# Side-chain swaps in a nanobody designed against Cas2

The target was the archaeal CRISPR-associated endoribonuclease Cas2.

Target sequence: MLTLVIYDITDDELRGRVAGFLKSKGLKRIQKSAFIGELADGDRASVEAGLRLLVRNSDRVNIQVFPLTPASYNRRSVIGVEYRYDDEGYLL

Starting nanobody, numbered sequentially rather than by an antibody scheme: QVQLVESGGGLVQAGGSLRLSCAASGSILIISAVGWYRQAPGKQRELVAAIRSSGRANYADSVKGRFTLSRDNAKNTVYLQMNSLKPEDTAVYYCNVKSGRDYWGQGTQVTVSS

Predicted structure:
């Protein structure tokens, strides 16, 4: 299932650790504080548990995890500049 | 777990065309770049083309102008159109997705006879 994770985290170091964690779980950045991934239910549960652990000592955190359908994602509009920084190991 | 399946390979004479497909379980291709590799007998596997989730594609010099990548997000499929095929294009072709680790299909054989 496509899974969107968005967050608002005040502390810069914690925000960096959350981003690194999401990337290590195979999610891809689509905005500064937004990641998307194709996750099975067990993997999504593992991501959520890890996020809870990472942020357990902070009260300036909001993380939202949304299941998305392929149709809803494919119908999104992109307004403004396009992010191009996902050359995922394909150097030609 | 991501599963990739290539199809569309076969035997074709030089100058001919084939269209390869890479289909995936789930929706991974919608959000992922896809690389196409080939491996000829006795040679190392080589990257020949890649398409980004945006649709932007890049090609190795050896295939530029002859191969075209496209994606159909509604079908969760990436296509490699191969035109003006040469005997040197004979190889097993693999699609690849990187999402925490590398995922590979089983490959599809392309044979170009002279």
């Amino acid at each position: 299932m496509l899974t969107l994770v968005i967050y608002d985290i005040t502390d810069d170091e914690l925000r960096g650790r959350v981003a690194g964690f999401l990337k290590s779980k195979g999610l891809k950045r689509i905005q500064k504080s937004a990641f998307i991934g194709e996750l099975a239910d067990g993997d999504r549960a593992s991501v959520e548990a890890g996020l809870r652990l990472l942020v357990r000592n902070s009260d300036r955190v909001n993380i939202q995890v949304f299941p998305l359908t392929p149709a809803s994602y494919n119908r999104r509009s992109v307004i403004g500049v396009e992010y191009r920084y996902d050359d995922e190991g394909y150097l030609l | 777990q991501v599963q990739l399946v290539e199809s569309g390979g076969g035997l074709v004479q030089a100058g001919g065309s084939l269209r390869l497909s890479c289909a995936a379980s789930g929706s991974i291709l919608i959000i992922s770049a896809v690389g196409w590799y080939r491996q000829a007998p006795g040679k190392q596997r080589e990257l020949v083309a890649a398409i980004r989730s945006s649709g932007r594609a890049n090609y190795a010099d050896s295939v530029k102008g002859r191969f075209t990548l496209s994606r159909d997000n509604a079908k969760n499929t990436v296509y490699l159109q191969m035109n003006s095929l040469k005997p040197e294009d004979t190889a097993v072709y693999y699609c690849n997705v990187k999402s925490g680790r590398d995922y590979w299909g089983q490959g599809t054989q392309v044979t170009v006879s002279s």

All structures and outcomes here were computed from a structural model and remain unverified by measurement.

## CDR1 and CDR3 at target Glu38 and Tyr90

The first variant put asparagine in place of Gly26 in CDR1 and arginine in place of Lys98 in CDR3. The glycine had grazed target Glu38, while the lysine lay against target Gly89 and Tyr90 and made a backbone hydrogen bond to target Lys28. Adding these swaps was predicted to tighten binding, and the variant became the running best. Asn26 rested against Glu38, and Arg98 stayed on Tyr90 while hydrogen-bonding to the Gly89 backbone. Either new contact could have supplied the gain.

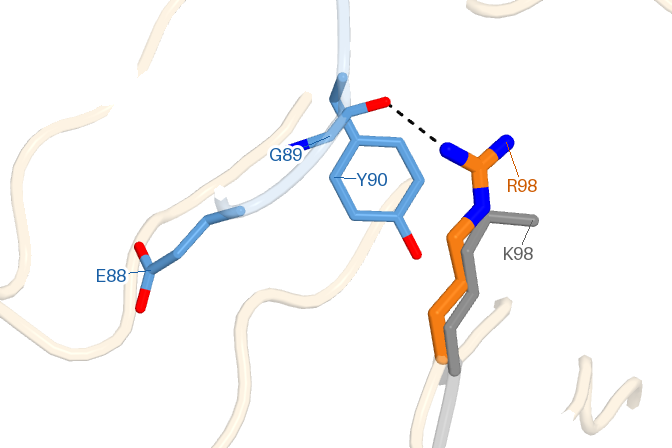
Arginine in place of Lys98 near target Glu88, Gly89 and Tyr90, with the old side chain gray, the new one orange and target residues blue. Only one of the repeated predictions is pictured each time, with dashes for its possible hydrogen bonds; the discussion ignores those that don't recur across predictions.

Next came aspartate in place of Asn26, which touched target Glu38, and tyrosine in place of Val34, which brushed target Tyr90. The computed outcome was a steep decline, and the pair was dropped. The model could no longer place the binder reliably. Repulsion between Asp26 and Glu38, or crowding by the tyrosine ring, may have been responsible.

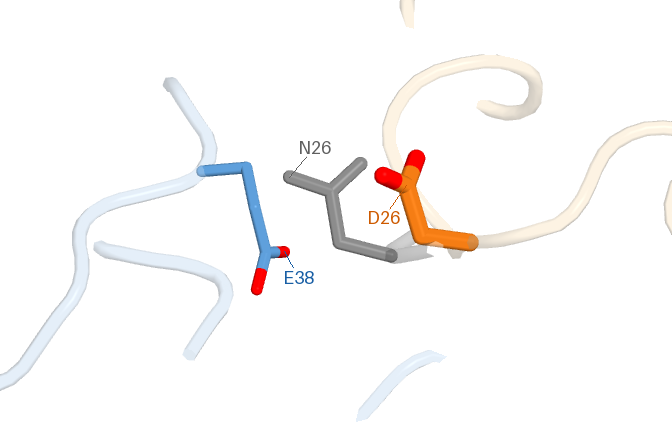
Aspartate in place of Asn26, beside target Glu38.

Arginine was then tried in place of Ile28, another CDR1 residue lying against target Glu38. Predicted affinity worsened, so isoleucine stayed. The arginine hydrogen-bonded to the Glu38 backbone but formed no salt bridge. Binder Ile30 lost target Leu2, and binder Ser99 lost its bond to the target Gly26 backbone, suggesting that the long side chain disturbed the seating of the loops.

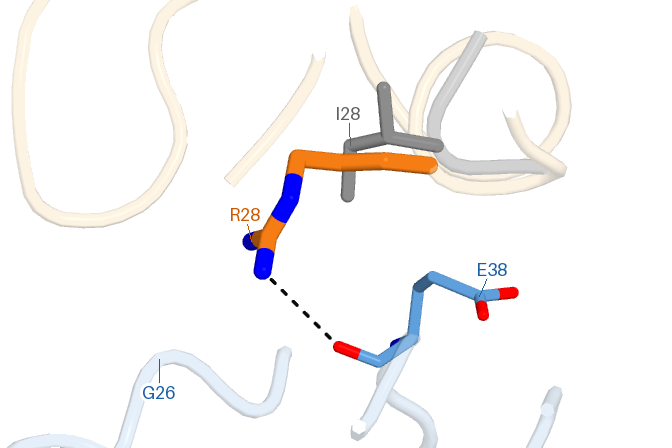
Arginine in place of Ile28, with target Gly26 and Glu38.

Isoleucine in place of Val34 was paired with methionine in place of Asn96. The valine had only skimmed target Tyr90, whereas the CDR3 asparagine lay against it and hydrogen-bonded to it through both backbone and side chain. Against the running best, modelled binding was weaker, and neither swap was kept. Ile34 made no consistent contact, and Met96 touched Tyr90 without hydrogen bonds. Binder Ala33, Gly35 and Tyr37 also lost Tyr90, which probably outweighed new contacts with target Glu88 and Leu91.

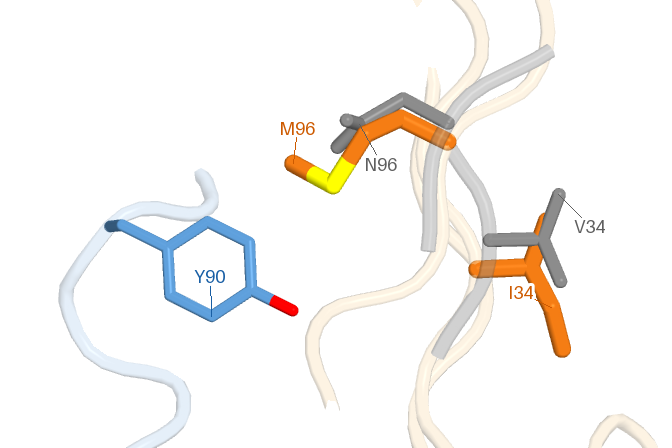
Methionine in place of Asn96 and isoleucine in place of Val34, around target Tyr90.

## CDR1 and CDR2 near target Leu2, Glu38 and Glu82

One variant combined histidine in place of Ser27, which touched target Leu2, with lysine in place of Arg56, a CDR2 residue that formed a salt bridge with target Glu82 close to the like-charged target Arg84. The swaps left predicted affinity about the same and were not adopted. His27 reached target Pro70 as well as Leu2, while Lys56 held no lasting contact. The salt bridge may have been worth little so near Arg84, or the two effects may have cancelled.

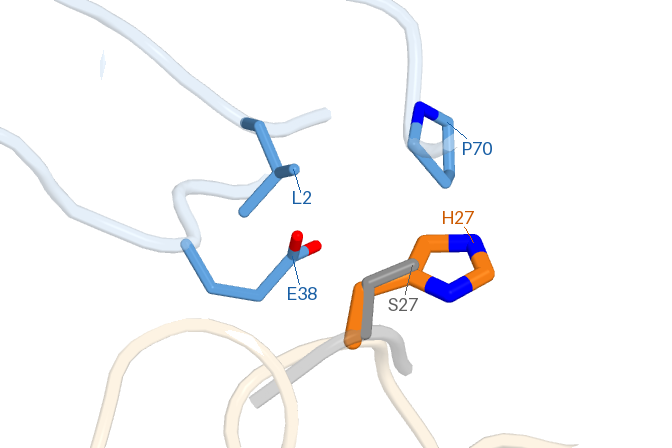
Histidine in place of Ser27, with target Leu2, Glu38 and Pro70.

Both residues resting on target Glu38 were changed together, with tyrosine in place of Asn26 and asparagine in place of Ile28. These swaps were expected to make binding far weaker and were discarded. No dependable binding position emerged. Added bulk at 26 or the loss of a hydrophobic side chain at 28 could have unsettled CDR1.

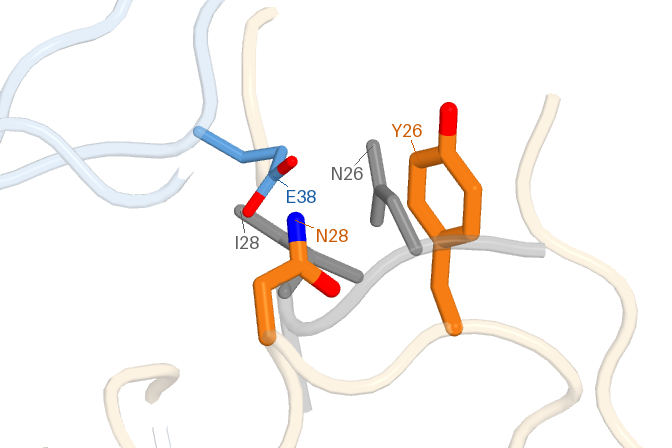
Asparagine in place of Ile28 and tyrosine in place of Asn26, near target Glu38.

Arginine in place of Ser27, next to target Leu2, came with glycine in place of Arg52, a CDR2 residue in marginal contact with target Glu88 and Tyr90. The predicted outcome was a sharp decline, leaving the running best unchanged. The modelled complex was too uncertain to interpret. A large charged group may have suited the Leu2 surface poorly, or glycine may have loosened CDR2.

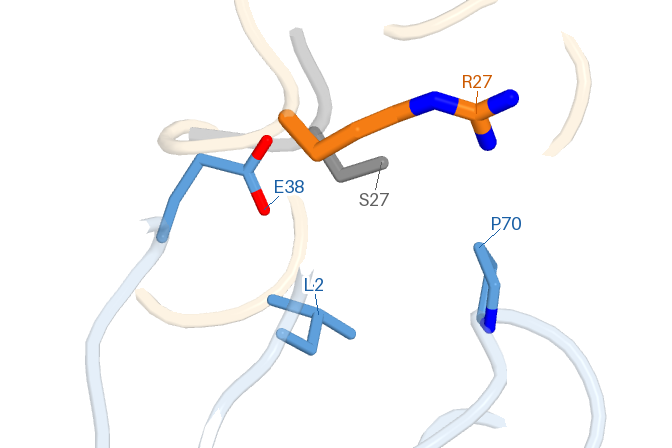
Arginine in place of Ser27, with target Leu2, Glu38 and Pro70.

## The residues around target Tyr90

Leucine was put in place of Gly35, whose backbone hydrogen-bonded to target Tyr90, and aspartate in place of Asn96, which also bonded to that tyrosine. Computed affinity worsened, and the variant was set aside. Neither new residue stayed in touch with the target, and binder Ala33, Tyr37 and Leu47 all lost Tyr90. The leucine may have filled space the ring needed, and a negative charge was probably unwelcome near the target's acidic tail.

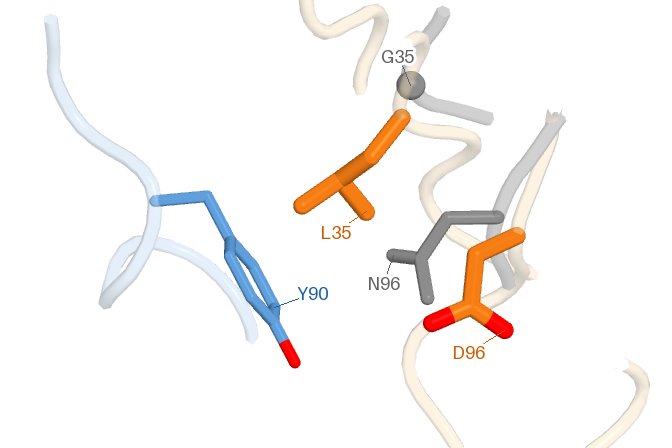
Leucine in place of Gly35 and aspartate in place of Asn96, around target Tyr90.

Another variant had isoleucine in place of Ala33, which lay against target Glu88 and Tyr90, and glutamine in place of Arg98, which touched Tyr90 and bonded to the target Gly89 backbone. Relative to the running best, predicted binding was weaker, so both were rejected. Ile33 met target Asp87 and Tyr90, and Gln98 kept Tyr90 but lost the Gly89 bond. Binder Arg101 gained contacts with target Ser24 and Gly26, but binder Gly35 and Ser53 lost hydrogen bonds. Extra bulk or the missing arginine may have shifted the target's tail.

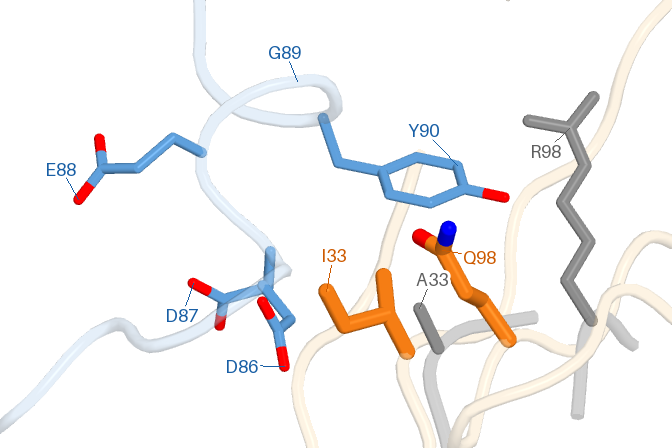
Glutamine in place of Arg98 and isoleucine in place of Ala33, along target Asp86, Asp87, Glu88, Gly89 and Tyr90.

## CDR1 and CDR2 at the target's strands

Arginine was introduced in place of Ser53, a CDR2 residue that hydrogen-bonded to target Lys28. The swap boosted predicted affinity and entered the running best. Arg53 lay along Lys28 and reached the backbone of target Arg29. Binder Ser27 gained target Pro70, and the backbone bond to Lys28 passed from binder Ile31 to Arg98. The arginine's length probably let it combine side-chain packing with a backbone hydrogen bond, despite the positive charges nearby.

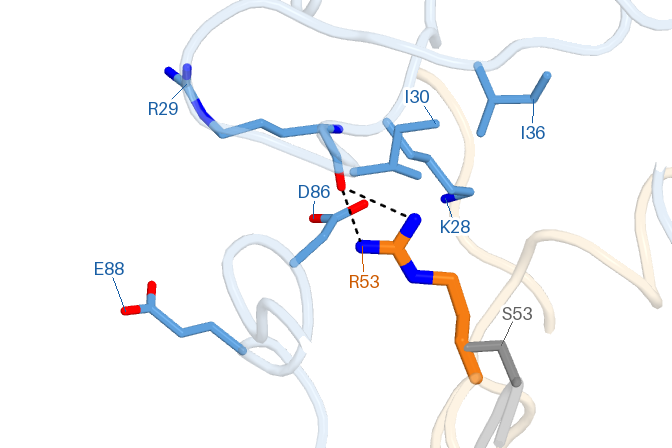
Arginine in place of Ser53, with target Lys28, Arg29, Ile30, Ile36, Asp86 and Glu88.

Leucine in place of Ile31 was tested with asparagine in place of Tyr59. The CDR1 isoleucine sat among target Leu2, Ile36, Gly37 and Tyr73, and the CDR2 tyrosine grazed target Leu92. Adding the pair was predicted to weaken binding greatly, and it was not kept. Both new residues retained the old partners, so their own contacts did not explain the drop. However, binder Ser27 moved from Leu2 to target Glu38, and binder Ile30 lost Leu2 and target Pro70, suggesting that CDR1 had slipped on this hydrophobic patch.

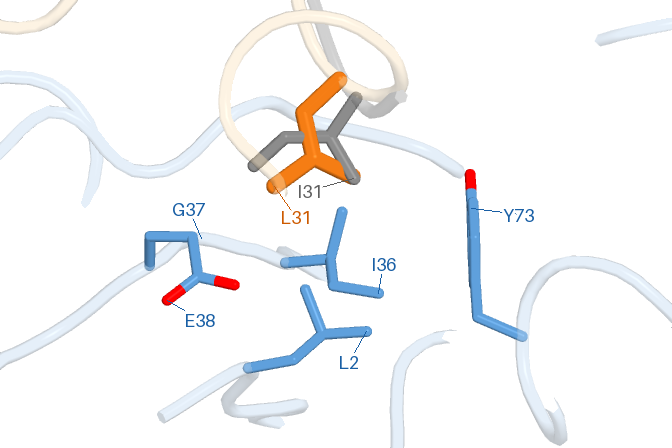
Leucine in place of Ile31, among target Leu2, Ile36, Gly37, Glu38 and Tyr73.

Within CDR2, leucine went in place of Arg53, which engaged target Lys28 and Arg29, and histidine in place of Asn58, which touched target Leu92. The modelled outcome was a decline, and the running best stood. His58 preserved the Leu92 contact, but Leu53 hardly reached Lys28 and could not hydrogen-bond to Arg29. That loss was the likelier cause, although the swaps were not separated.

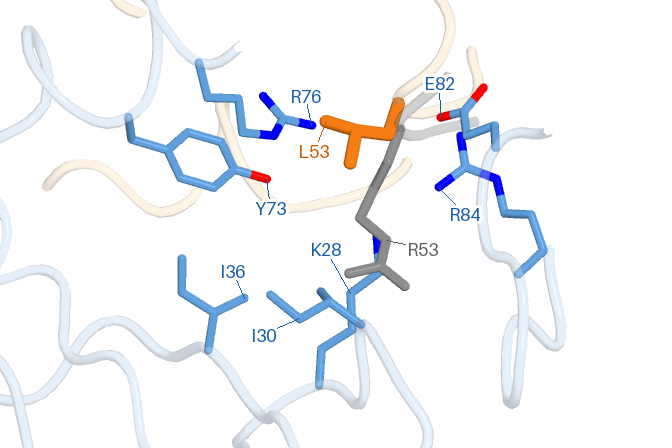
Leucine in place of Arg53, with target Lys28, Ile30, Ile36 and Tyr73 among the residues drawn.

## The target's tail and Lys25

Methionine in place of Val34, at the fringe of target Tyr90, was combined with leucine in place of Arg98, which touched Tyr90 and hydrogen-bonded with target Lys28 and Gly89. Predicted affinity worsened severely, and the variant was abandoned. The model found no convincing arrangement of the two proteins. Leucine could not reproduce the arginine's side-chain hydrogen bonding, and methionine may have strained the binder's core, where position 34 usually points.

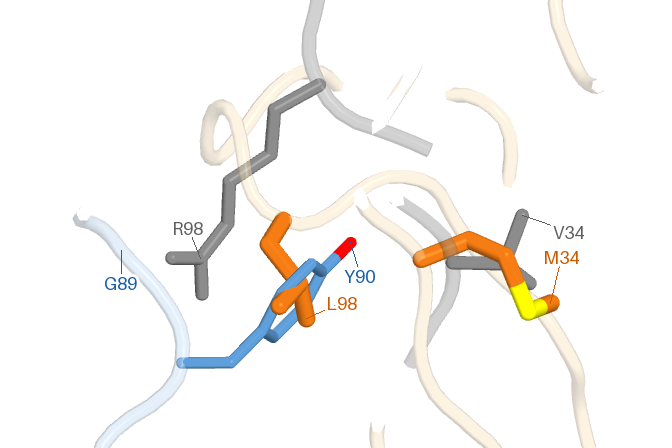
Leucine in place of Arg98 and methionine in place of Val34, laid onto the earlier design's pose beside target Gly89 and Tyr90.

A further variant carried valine in place of Ala50, a CDR2 residue against target Tyr90, and glutamate in place of Gly100, a CDR3 residue that skimmed target Gly26. Compared with the running best, computed binding was stronger, and both swaps were carried forward. Val50 bridged Tyr90 and target Leu92, Glu100 lay against target Lys25, and binder Arg52 gained a hydrogen bond to the Leu92 backbone. Fuller hydrophobic packing or the opposite charges may have helped, although no salt bridge appeared.

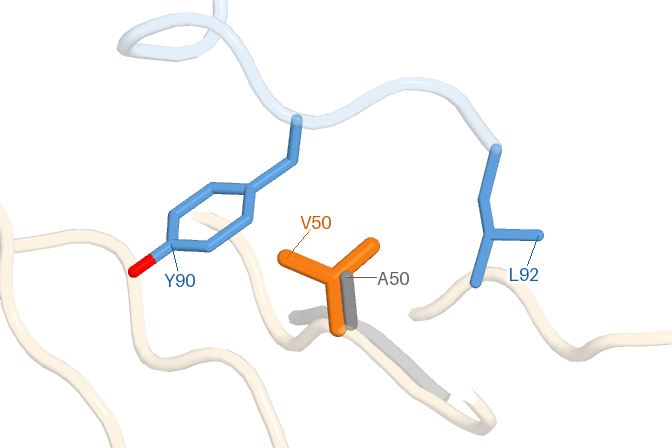
Valine in place of Ala50, with target Tyr90 and Leu92.

## CDR contacts near target Pro70, Gly26 and Glu82

Leucine was placed instead at Ser27, which by then touched target Leu2 and Pro70. This swap compromised predicted affinity, so serine remained. Leu27 kept both contacts and added target Glu38, but binder Arg52 lost its bond to target Leu92 and binder Glu100 left target Lys25. Size alone was an unlikely explanation, since histidine had seemed tolerated here. Leucine's branched shape may have tilted the binder.

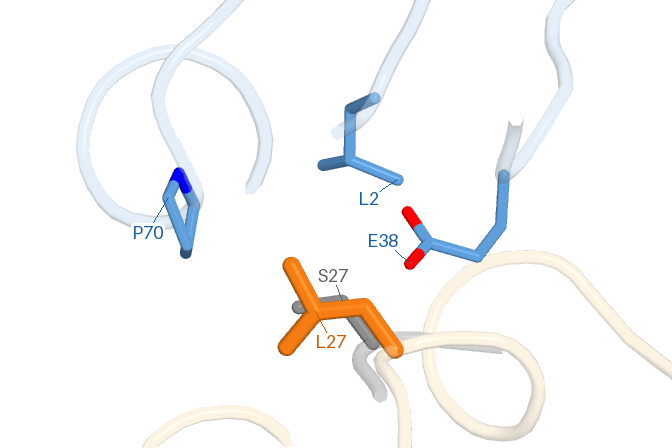
Leucine in place of Ser27, with target Leu2, Glu38 and Pro70.

In CDR3, valine in place of Asn96, the partner of target Tyr90, accompanied asparagine in place of Ser99, which bonded to the target Gly26 backbone. Together they were expected to make binding weaker, and neither was retained. Val96 kept only the backbone bond to Tyr90, while Asn99 rested on Gly26 and hydrogen-bonded to target Lys28. Binder Tyr37, Arg98 and Glu100 lost contacts with target Tyr90, Glu88 and Lys25, respectively. As in the other variants lacking Asn96, a looser hold on Tyr90 was a plausible cause.

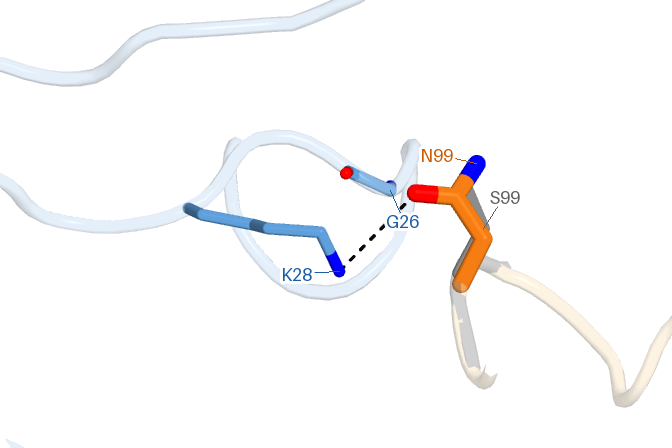
Asparagine in place of Ser99, with target Gly26 and Lys28.

Arginine was tried in place of Ser54, a CDR2 residue in faint contact with target Glu82. The predicted outcome was essentially no change, and the swap was not taken up. Arg54 lay against target Val78 and Glu82, and binder Arg52 gained a bond to the target Asp87 backbone. Repulsion from nearby target Arg76 may have offset these gains.

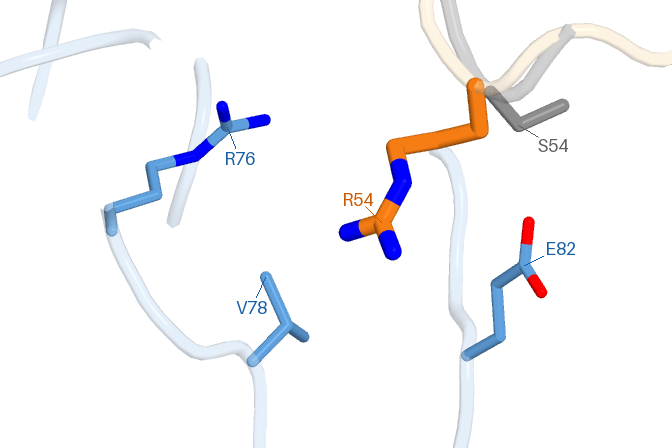
Arginine in place of Ser54, with target Arg76, Val78 and Glu82.

## The overall interface

The best design carried Asn26, Val50, Arg53, Arg98 and Glu100. It was predicted to bind far better than the starting nanobody, with a confidently modelled interface in which Arg53 also formed a salt bridge with target Glu88.

Best design: QVQLVESGGGLVQAGGSLRLSCAASNSILIISAVGWYRQAPGKQRELVAVIRRSGRANYADSVKGRFTLSRDNAKNTVYLQMNSLKPEDTAVYYCNVRSERDYWGQGTQVTVSS

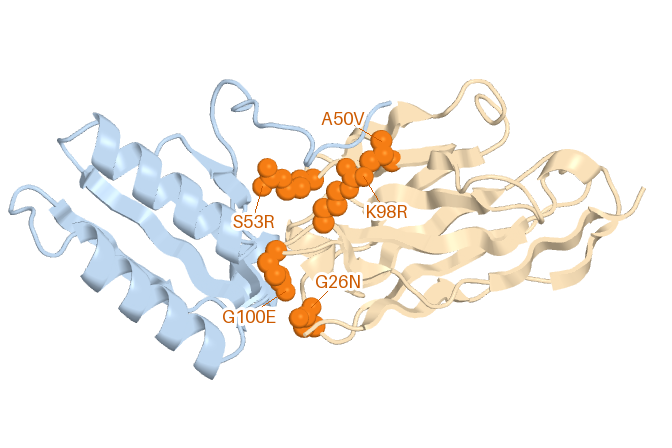
The whole final complex, with the target pale blue, the binder pale orange and side chains that differ from the start as orange spheres.

The predictions favored a close hold on the target's tail. Target Tyr90 was best served by binder Asn96 as a hydrogen-bond partner, small residues at 33 and 35, and packing from Tyr37, Leu47 and Val50, with the latter two also reaching target Leu92. Long, positive side chains suited binder positions 53 and 98, where arginines bonded to the backbone of target Arg29, Glu88 and Gly89.

On the target's hydrophobic patch of Leu2, Ile36, Pro70 and Tyr73, the model favored isoleucines at binder positions 30 and 31, with serine sufficient at 27. At the edges, it preferred neutral Asn26 near target Glu38, isoleucine at 28, Ser99 at target Gly26 and Glu100 beside target Lys25.

The clearest swaps to avoid, each tested alone, were arginine at 28 and leucine at 27. Every variant that enlarged Val34 or replaced Asn96 or Arg98 also lost predicted affinity, though always with a second swap present. Across the series, a new local contact did not help the prediction when it came at the cost of established contacts elsewhere.